Tuning a minibinder against an MmcQ/YjbR family protein

The target is an MmcQ/YjbR family DNA-binding protein from Parvularculaceae.

Target sequence: MQSPGANGRNCGLATPALEKPMPSKRLLAAQEKLRRYGLTLPEAFEDHPWGHIALKVRKKAFVFLSGTEFHEGKLRITVKLPRSGEIVKETLPYVEAAGYGLGRSGWITARFAPKDRIDIAMLCDWIDQSYVAIAPKKLGALVAAHRRGES

Starting binder: QKKLSEEEEEDRLAELIINQEKEKARKNPEAAKKFIEFLRKILREEGGKMSPEFRERLRKLLRDFLQ

Every structure and outcome here is computed, so statements about binding describe predicted interface quality and have not been tested by experiment.

1. What do E9R and E10P do to the starting binder, our first parent? In helix 1, E9 hydrogen-bonds to the target's H52 and H71 and forms a salt bridge with its R76, while E10 pairs with target R76 and R111. The mutant is predicted to diminish binding. R9 finds target E69 instead, and P10 only grazes Y100. Losing the acids beside these arginines probably hurts, and proline may also strain the helix.

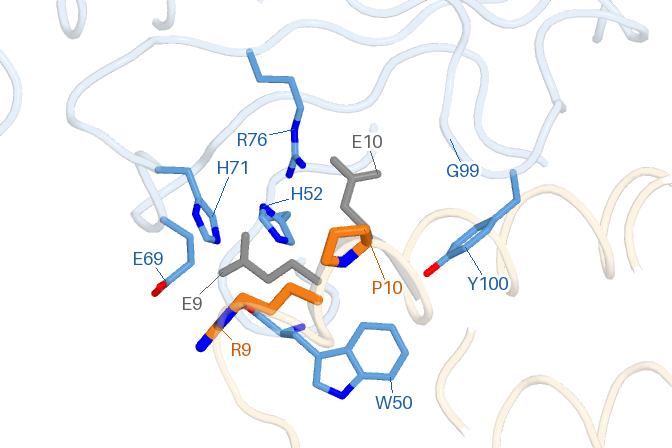
E9R and E10P near target H52, E69, H71 and R76, with old side chains in gray, new ones in orange and target residues in blue. Only one of the repeated predictions is pictured each time, with dashes for its possible hydrogen bonds; only those that persist from model to model count as bonds in the text.

2. How does K3R fare? K3 lies in the binder's opening loop, near the like charge of target K20. The calculation sees essentially no difference, and the parent stays. Arginine keeps the positive charge, so any repulsion presumably remains.

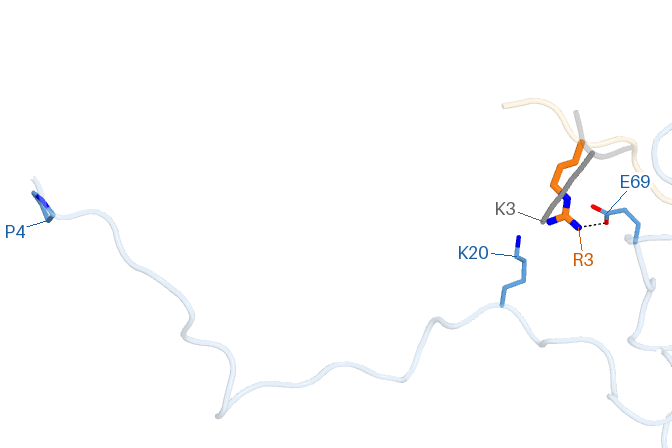
K3R beside target K20 and E69.

3. What happens with R12I and K41E? Binder R12, in helix 1, rests on target W50, and K41, in helix 2, lies against the similarly charged target R104. The modelled interface deteriorates. I12 still touches W50 and E41 forms a salt bridge with R104, but binder L16 loses target F64. Arginine may suit the face of a tryptophan better than branched isoleucine does, though either substitution could be responsible.

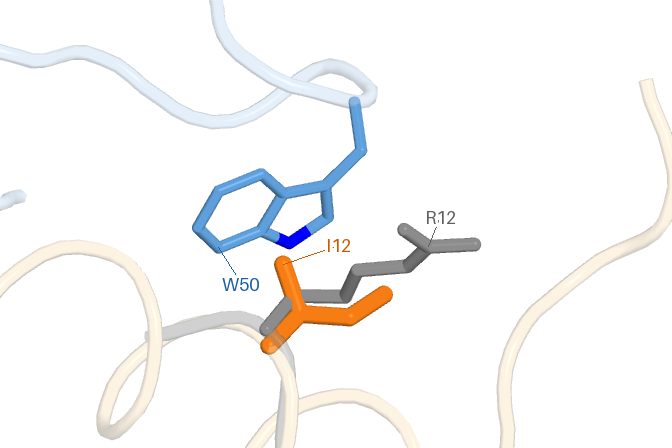
R12I next to target W50.

4. Where do E10R and Q20L lead? Binder E10 pairs with target R76 and R111, while Q20, further along helix 1, touches target K60 and A61 and hydrogen-bonds to the A61 backbone. The calculation disfavors this mutant. R10 hydrogen-bonds to target Y100, and L20 contacts K60, A61 and W107. These contacts apparently cannot replace the salt bridges and the backbone hydrogen bond, which leucine's side chain cannot make.

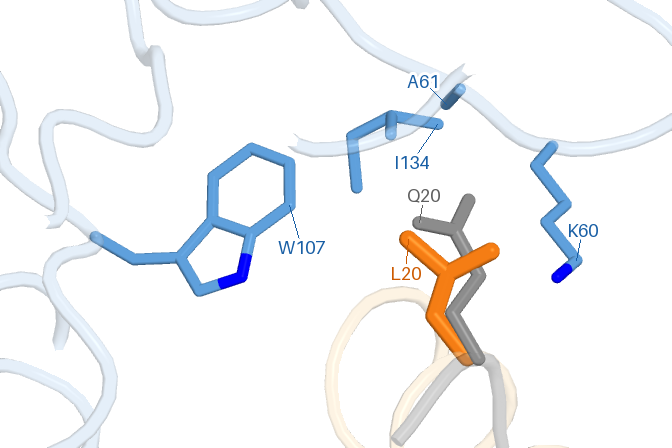
Q20L among target K60, A61, W107 and I134.

5. What about Q20W alone? This puts tryptophan where the binder's glutamine meets target K60 and the A61 backbone. The modelled interaction gets much weaker. The mutant has no reliable placement on the target, so its contacts cannot be read. Plausibly, the rigid ring is too bulky and cannot reproduce glutamine's hydrogen bond.

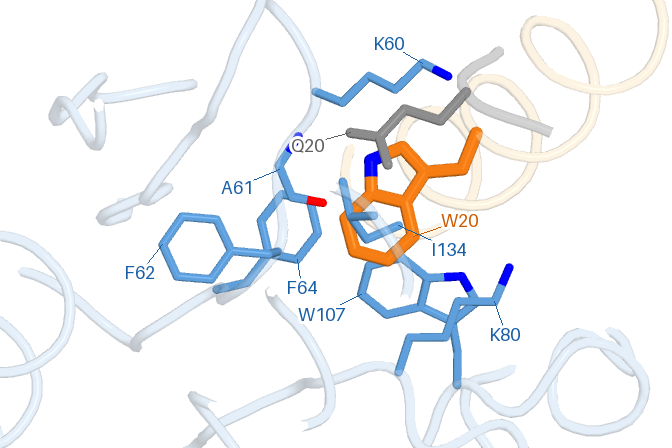
Q20W overlaid on the parent's pose, near target K60, A61, K80 and W107.

6. How does the binder respond to L16A and K24E? Both sit in helix 1, where L16 contacts target P49, W50 and F64, and K24 is near the positive target K80. The pair is predicted to boost binding, and this mutant becomes the parent. A16 still touches W50 and F64, while E24 forms a salt bridge with target K60. Trading repulsion for attraction is a likely explanation, but the smaller alanine may contribute too.

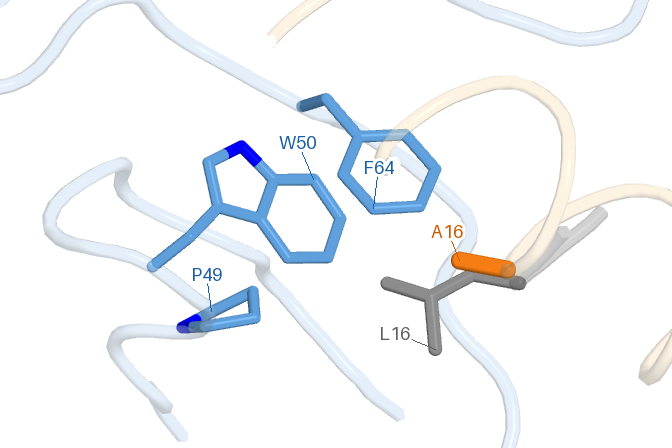
L16A beside target P49, W50 and F64.

7. What comes of L13M, I42L and E46Q together? L13, in the binder's helix 1, lies against target W50, F64 and T78. In helix 2, I42 skims target Y100 and R104, and E46 rests on Y100. The modelled interface improves, and all three are carried forward. M13 keeps F64 and T78, L42 settles against Y100, and Q46 stays on that ring. Binder E6 also gains a salt bridge with target R111, while A16 leaves F64 and K41 leaves R104. A closer fit around Y100 may help, although no single substitution can be credited.

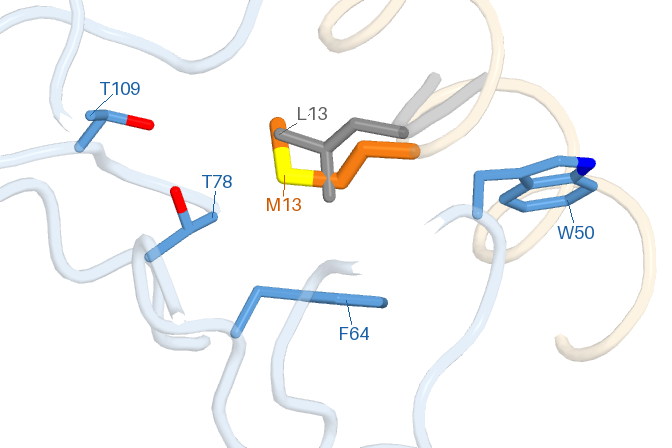
L13M among target W50, F64, T78 and T109.

8. Does S5T matter? S5, in the loop before the binder's helix 1, makes only glancing contact with target H71. Predicted binding is about the same, so the parent is kept. T5 is just as peripheral, which probably leaves its extra methyl group little to do.

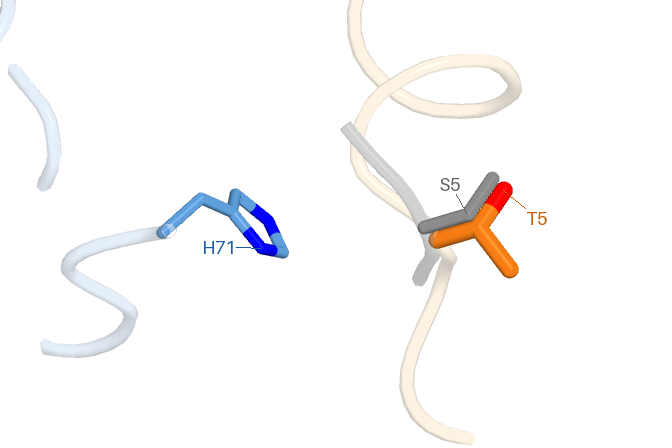
S5T near target H71.

9. What does Q20Y do? In the current parent, Q20 touches target K60 and hydrogen-bonds to the A61 backbone. The calculation strongly disfavors the substitution. As with tryptophan, no dependable pose emerges. Both rings can donate a hydrogen bond, so the site seems to need glutamine's slender shape as well as its polarity.

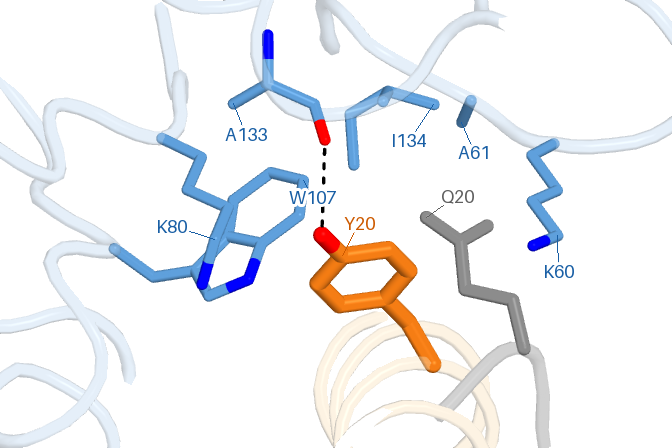
Q20Y near target K60, A61, K80 and W107.

10. What is the effect of E10L? Binder E10 now makes only marginal contact with target R76 and R111. The modelled interaction gets weaker. L10 merely brushes target G99 and Y100. Charges attract over a distance, so even a loosely placed glutamate may be useful here, consistent with the earlier proline and arginine mutants.

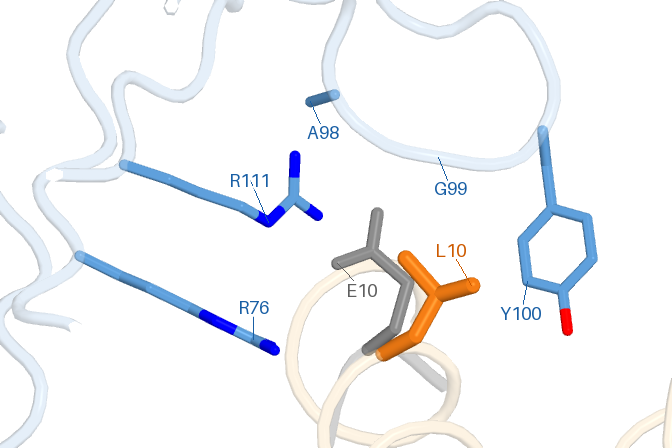
E10L near target R76, G99, Y100 and R111.

11. And if E6H accompanies E10L? E6, early in the binder's helix 1, touches target H71 and pairs with R111, but also sits near the negative E72. E10 is on the fringe of target R76 and R111. Predicted binding falls relative to the parent. H6 keeps H71 without the salt bridge, L10 has no stable contact, and binder E9 loses H71. Any relief from E72 seems insufficient to offset removing both acids, though E10L is unfavorable even alone.

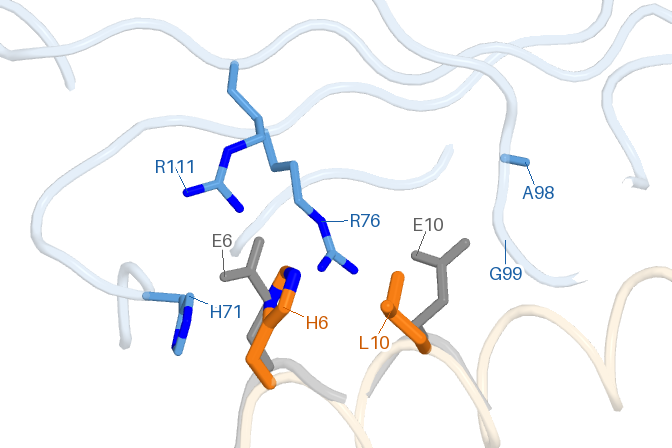
E6H and E10L near target H71, R76 and R111.

12. How does F38L play out? F38, in the binder's helix 2, lies against target R104. The modelled interface deteriorates. L38 makes no lasting contact with the target, and binder E6 loses its salt bridge with R111. Leucine probably lacks the reach and the flat aromatic face that suit an arginine neighbor.

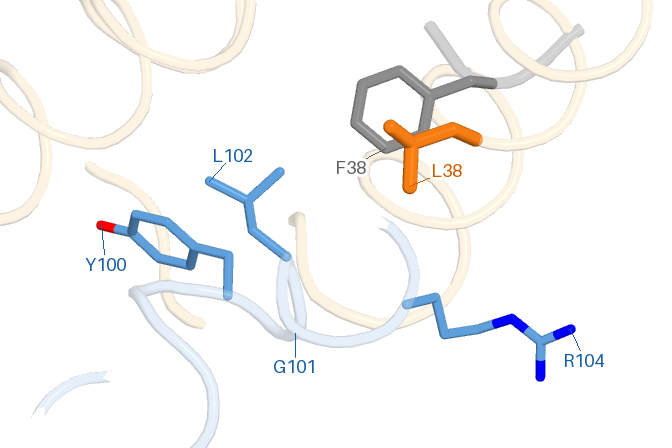
F38L near target G101, L102 and R104.

13. What follows from L4A, R12D and F54Y? Binder L4, in the opening loop, and R12 both rest on target W50, and L4's backbone hydrogen-bonds to target H71. F54, in helix 3, touches target Y100. This mutant is predicted to diminish binding sharply. A4 loses steady contact and binder E6 parts from R111, while D12 and Y54 keep their predecessors' partners. Poorer coverage of W50 is a plausible cause, since both of its altered neighbors shrink, but the added hydroxyl at 54 could also matter.

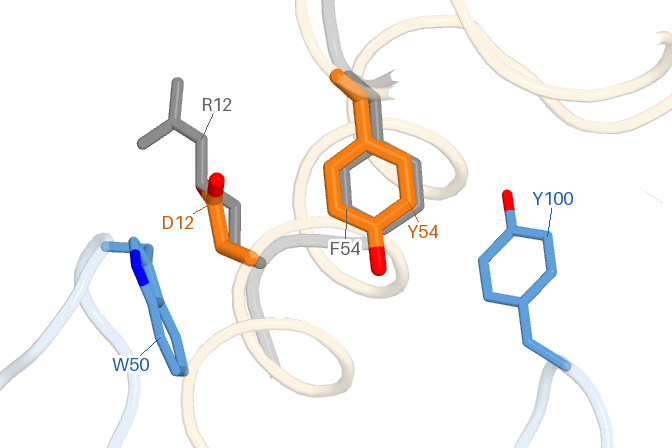
R12D and F54Y with target W50 and Y100.

14. How do E9D and F54S compare with the parent? Binder E9 engages target H52, H71 and R76, and F54 rests on target Y100. The calculation disfavors the pair. D9 keeps its hydrogen bonds to the histidines but loses the R76 salt bridge, and S54 scarcely reaches Y100. Both replacements may simply be too short, even though aspartate preserves the charge.

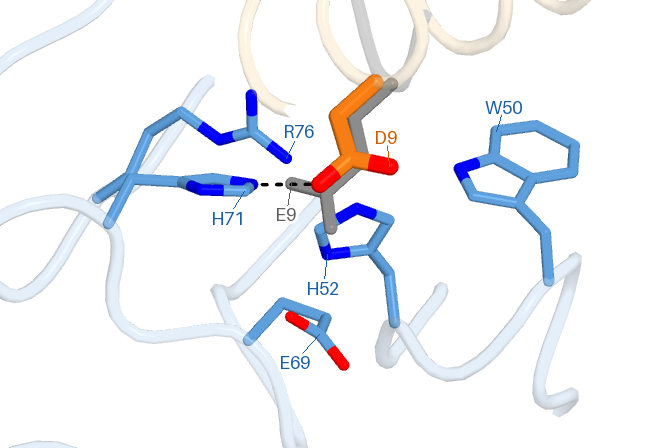
E9D among target H52, H71 and R76.

15. What do I17A, E24D and M50I bring? I17, in the binder's helix 1, sits against target F64, L102 and W107. E24 pairs with target K60, and M50, in the loop before helix 3, touches target Y100. The modelled interaction gets weaker. D24 and I50 keep those partners, but A17 no longer reaches F64. An underfilled hydrophobic patch is the likeliest cause, though I17A is not tested alone.

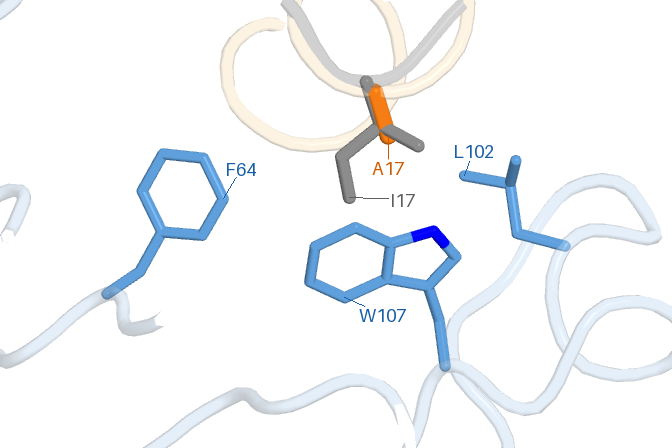
I17A among target F64, L102 and W107.

16. What results from E6N and L42P? Binder E6 touches target H71 and pairs with R111 near E72, while L42 lies on target Y100. The mutant is predicted to diminish binding. N6 retains H71 but gives up the salt bridge, and P42 hardly meets Y100. Proline also lacks a backbone NH and may distort helix 2, so either change could be costly.

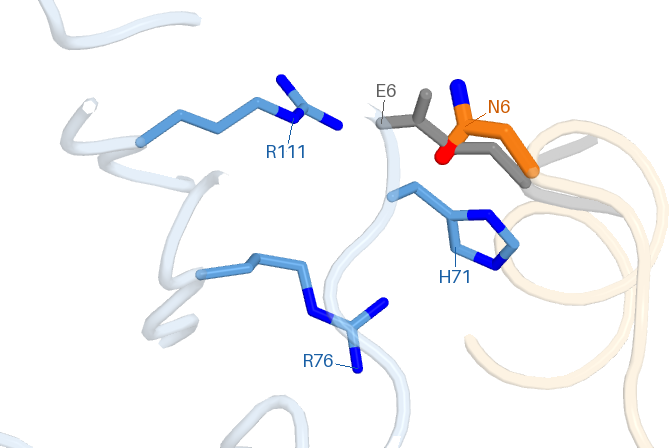
E6N near target H71, R76 and R111.

17. How does the interface take D11S and F38M? D11, in the binder's helix 1, touches and hydrogen-bonds to target Y100, and F38 contacts target R104. The modelled interface deteriorates. S11 stays on Y100 without the hydrogen bond, M38 shifts to target L102, and binder K41 again approaches the like-charged R104. As with F38L, losing the ring may matter, and so may losing the charge at 11.

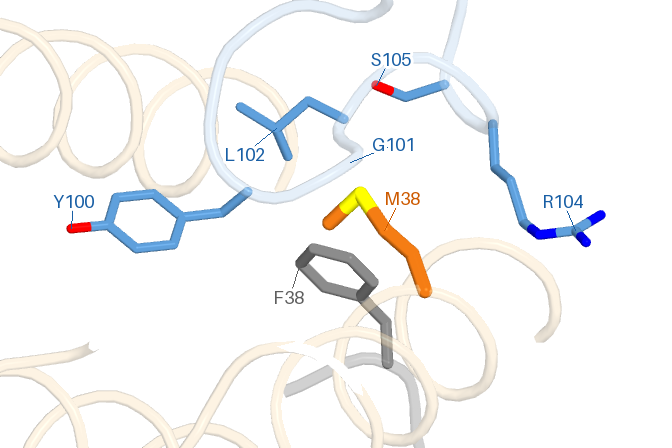
F38M near target L102 and R104.

18. What about D11E? The substitution lengthens the binder acid that touches and hydrogen-bonds to target Y100. The calculation favors it, and this mutant becomes the parent. E11 rests on Y100 without the hydrogen bond, which therefore seems dispensable. Binder F38 adds target G101, but it does so in neutral and unfavorable mutants too, so the contacts do not explain the gain. Unlike serine, glutamate keeps the charge, and it generally suits helices better than aspartate.

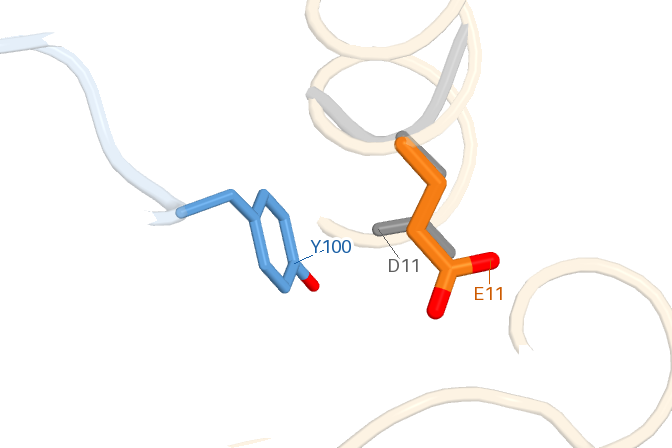
D11E beside target Y100.

The best design overall carries D11E, L13M, L16A, K24E, I42L and E46Q. Its interface is confidently modelled, and it is predicted to bind far better than the starting binder.

Final binder: QKKLSEEEEEERMAEAIINQEKEEARKNPEAAKKFIEFLRKLLREQGGKMSPEFRERLRKLLRDFLQ

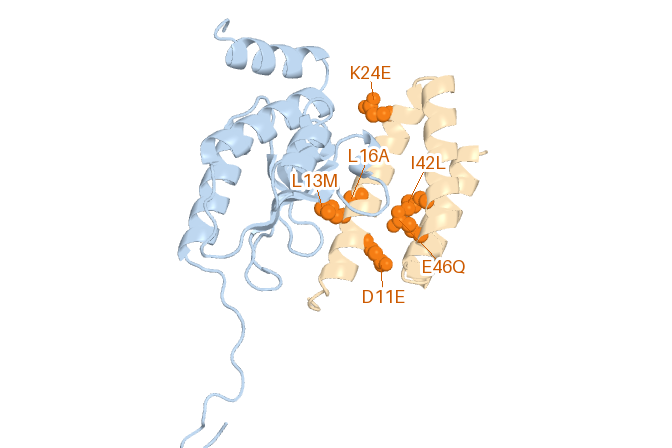
The final complex, with the target in pale blue, the binder in pale orange and side chains that differ from the start as orange spheres.

So what does this target want? The predictions favor a binder helix with glutamates at both ends and a hydrophobic middle. E6, E9 and E10 face the target's R76 and R111, with E9 also hydrogen-bonding to H52 and H71. Further along, binder E21, which is never varied, pairs with target K80 and R104, and E24 pairs with K60. In between, binder M13 and I17 cover the patch around target F64, a small alanine fits at 16, and L4 and R12 shield target W50. Position 20 favors glutamine, which reaches the target's A61 backbone.

Around target Y100, the calculations favor glutamate at binder position 11 and the nonpolar side chains of A14, L42, M50 and F54, with aromatic F38 against target R104 nearby. The clearest things to avoid are a bulky ring at 20 and leucine at 10 or 38. Mutants with combined substitutions also caution against removing the acids at 6 and 9, shortening residues 4, 9, 12, 17 or 54, and putting proline into the contact helices.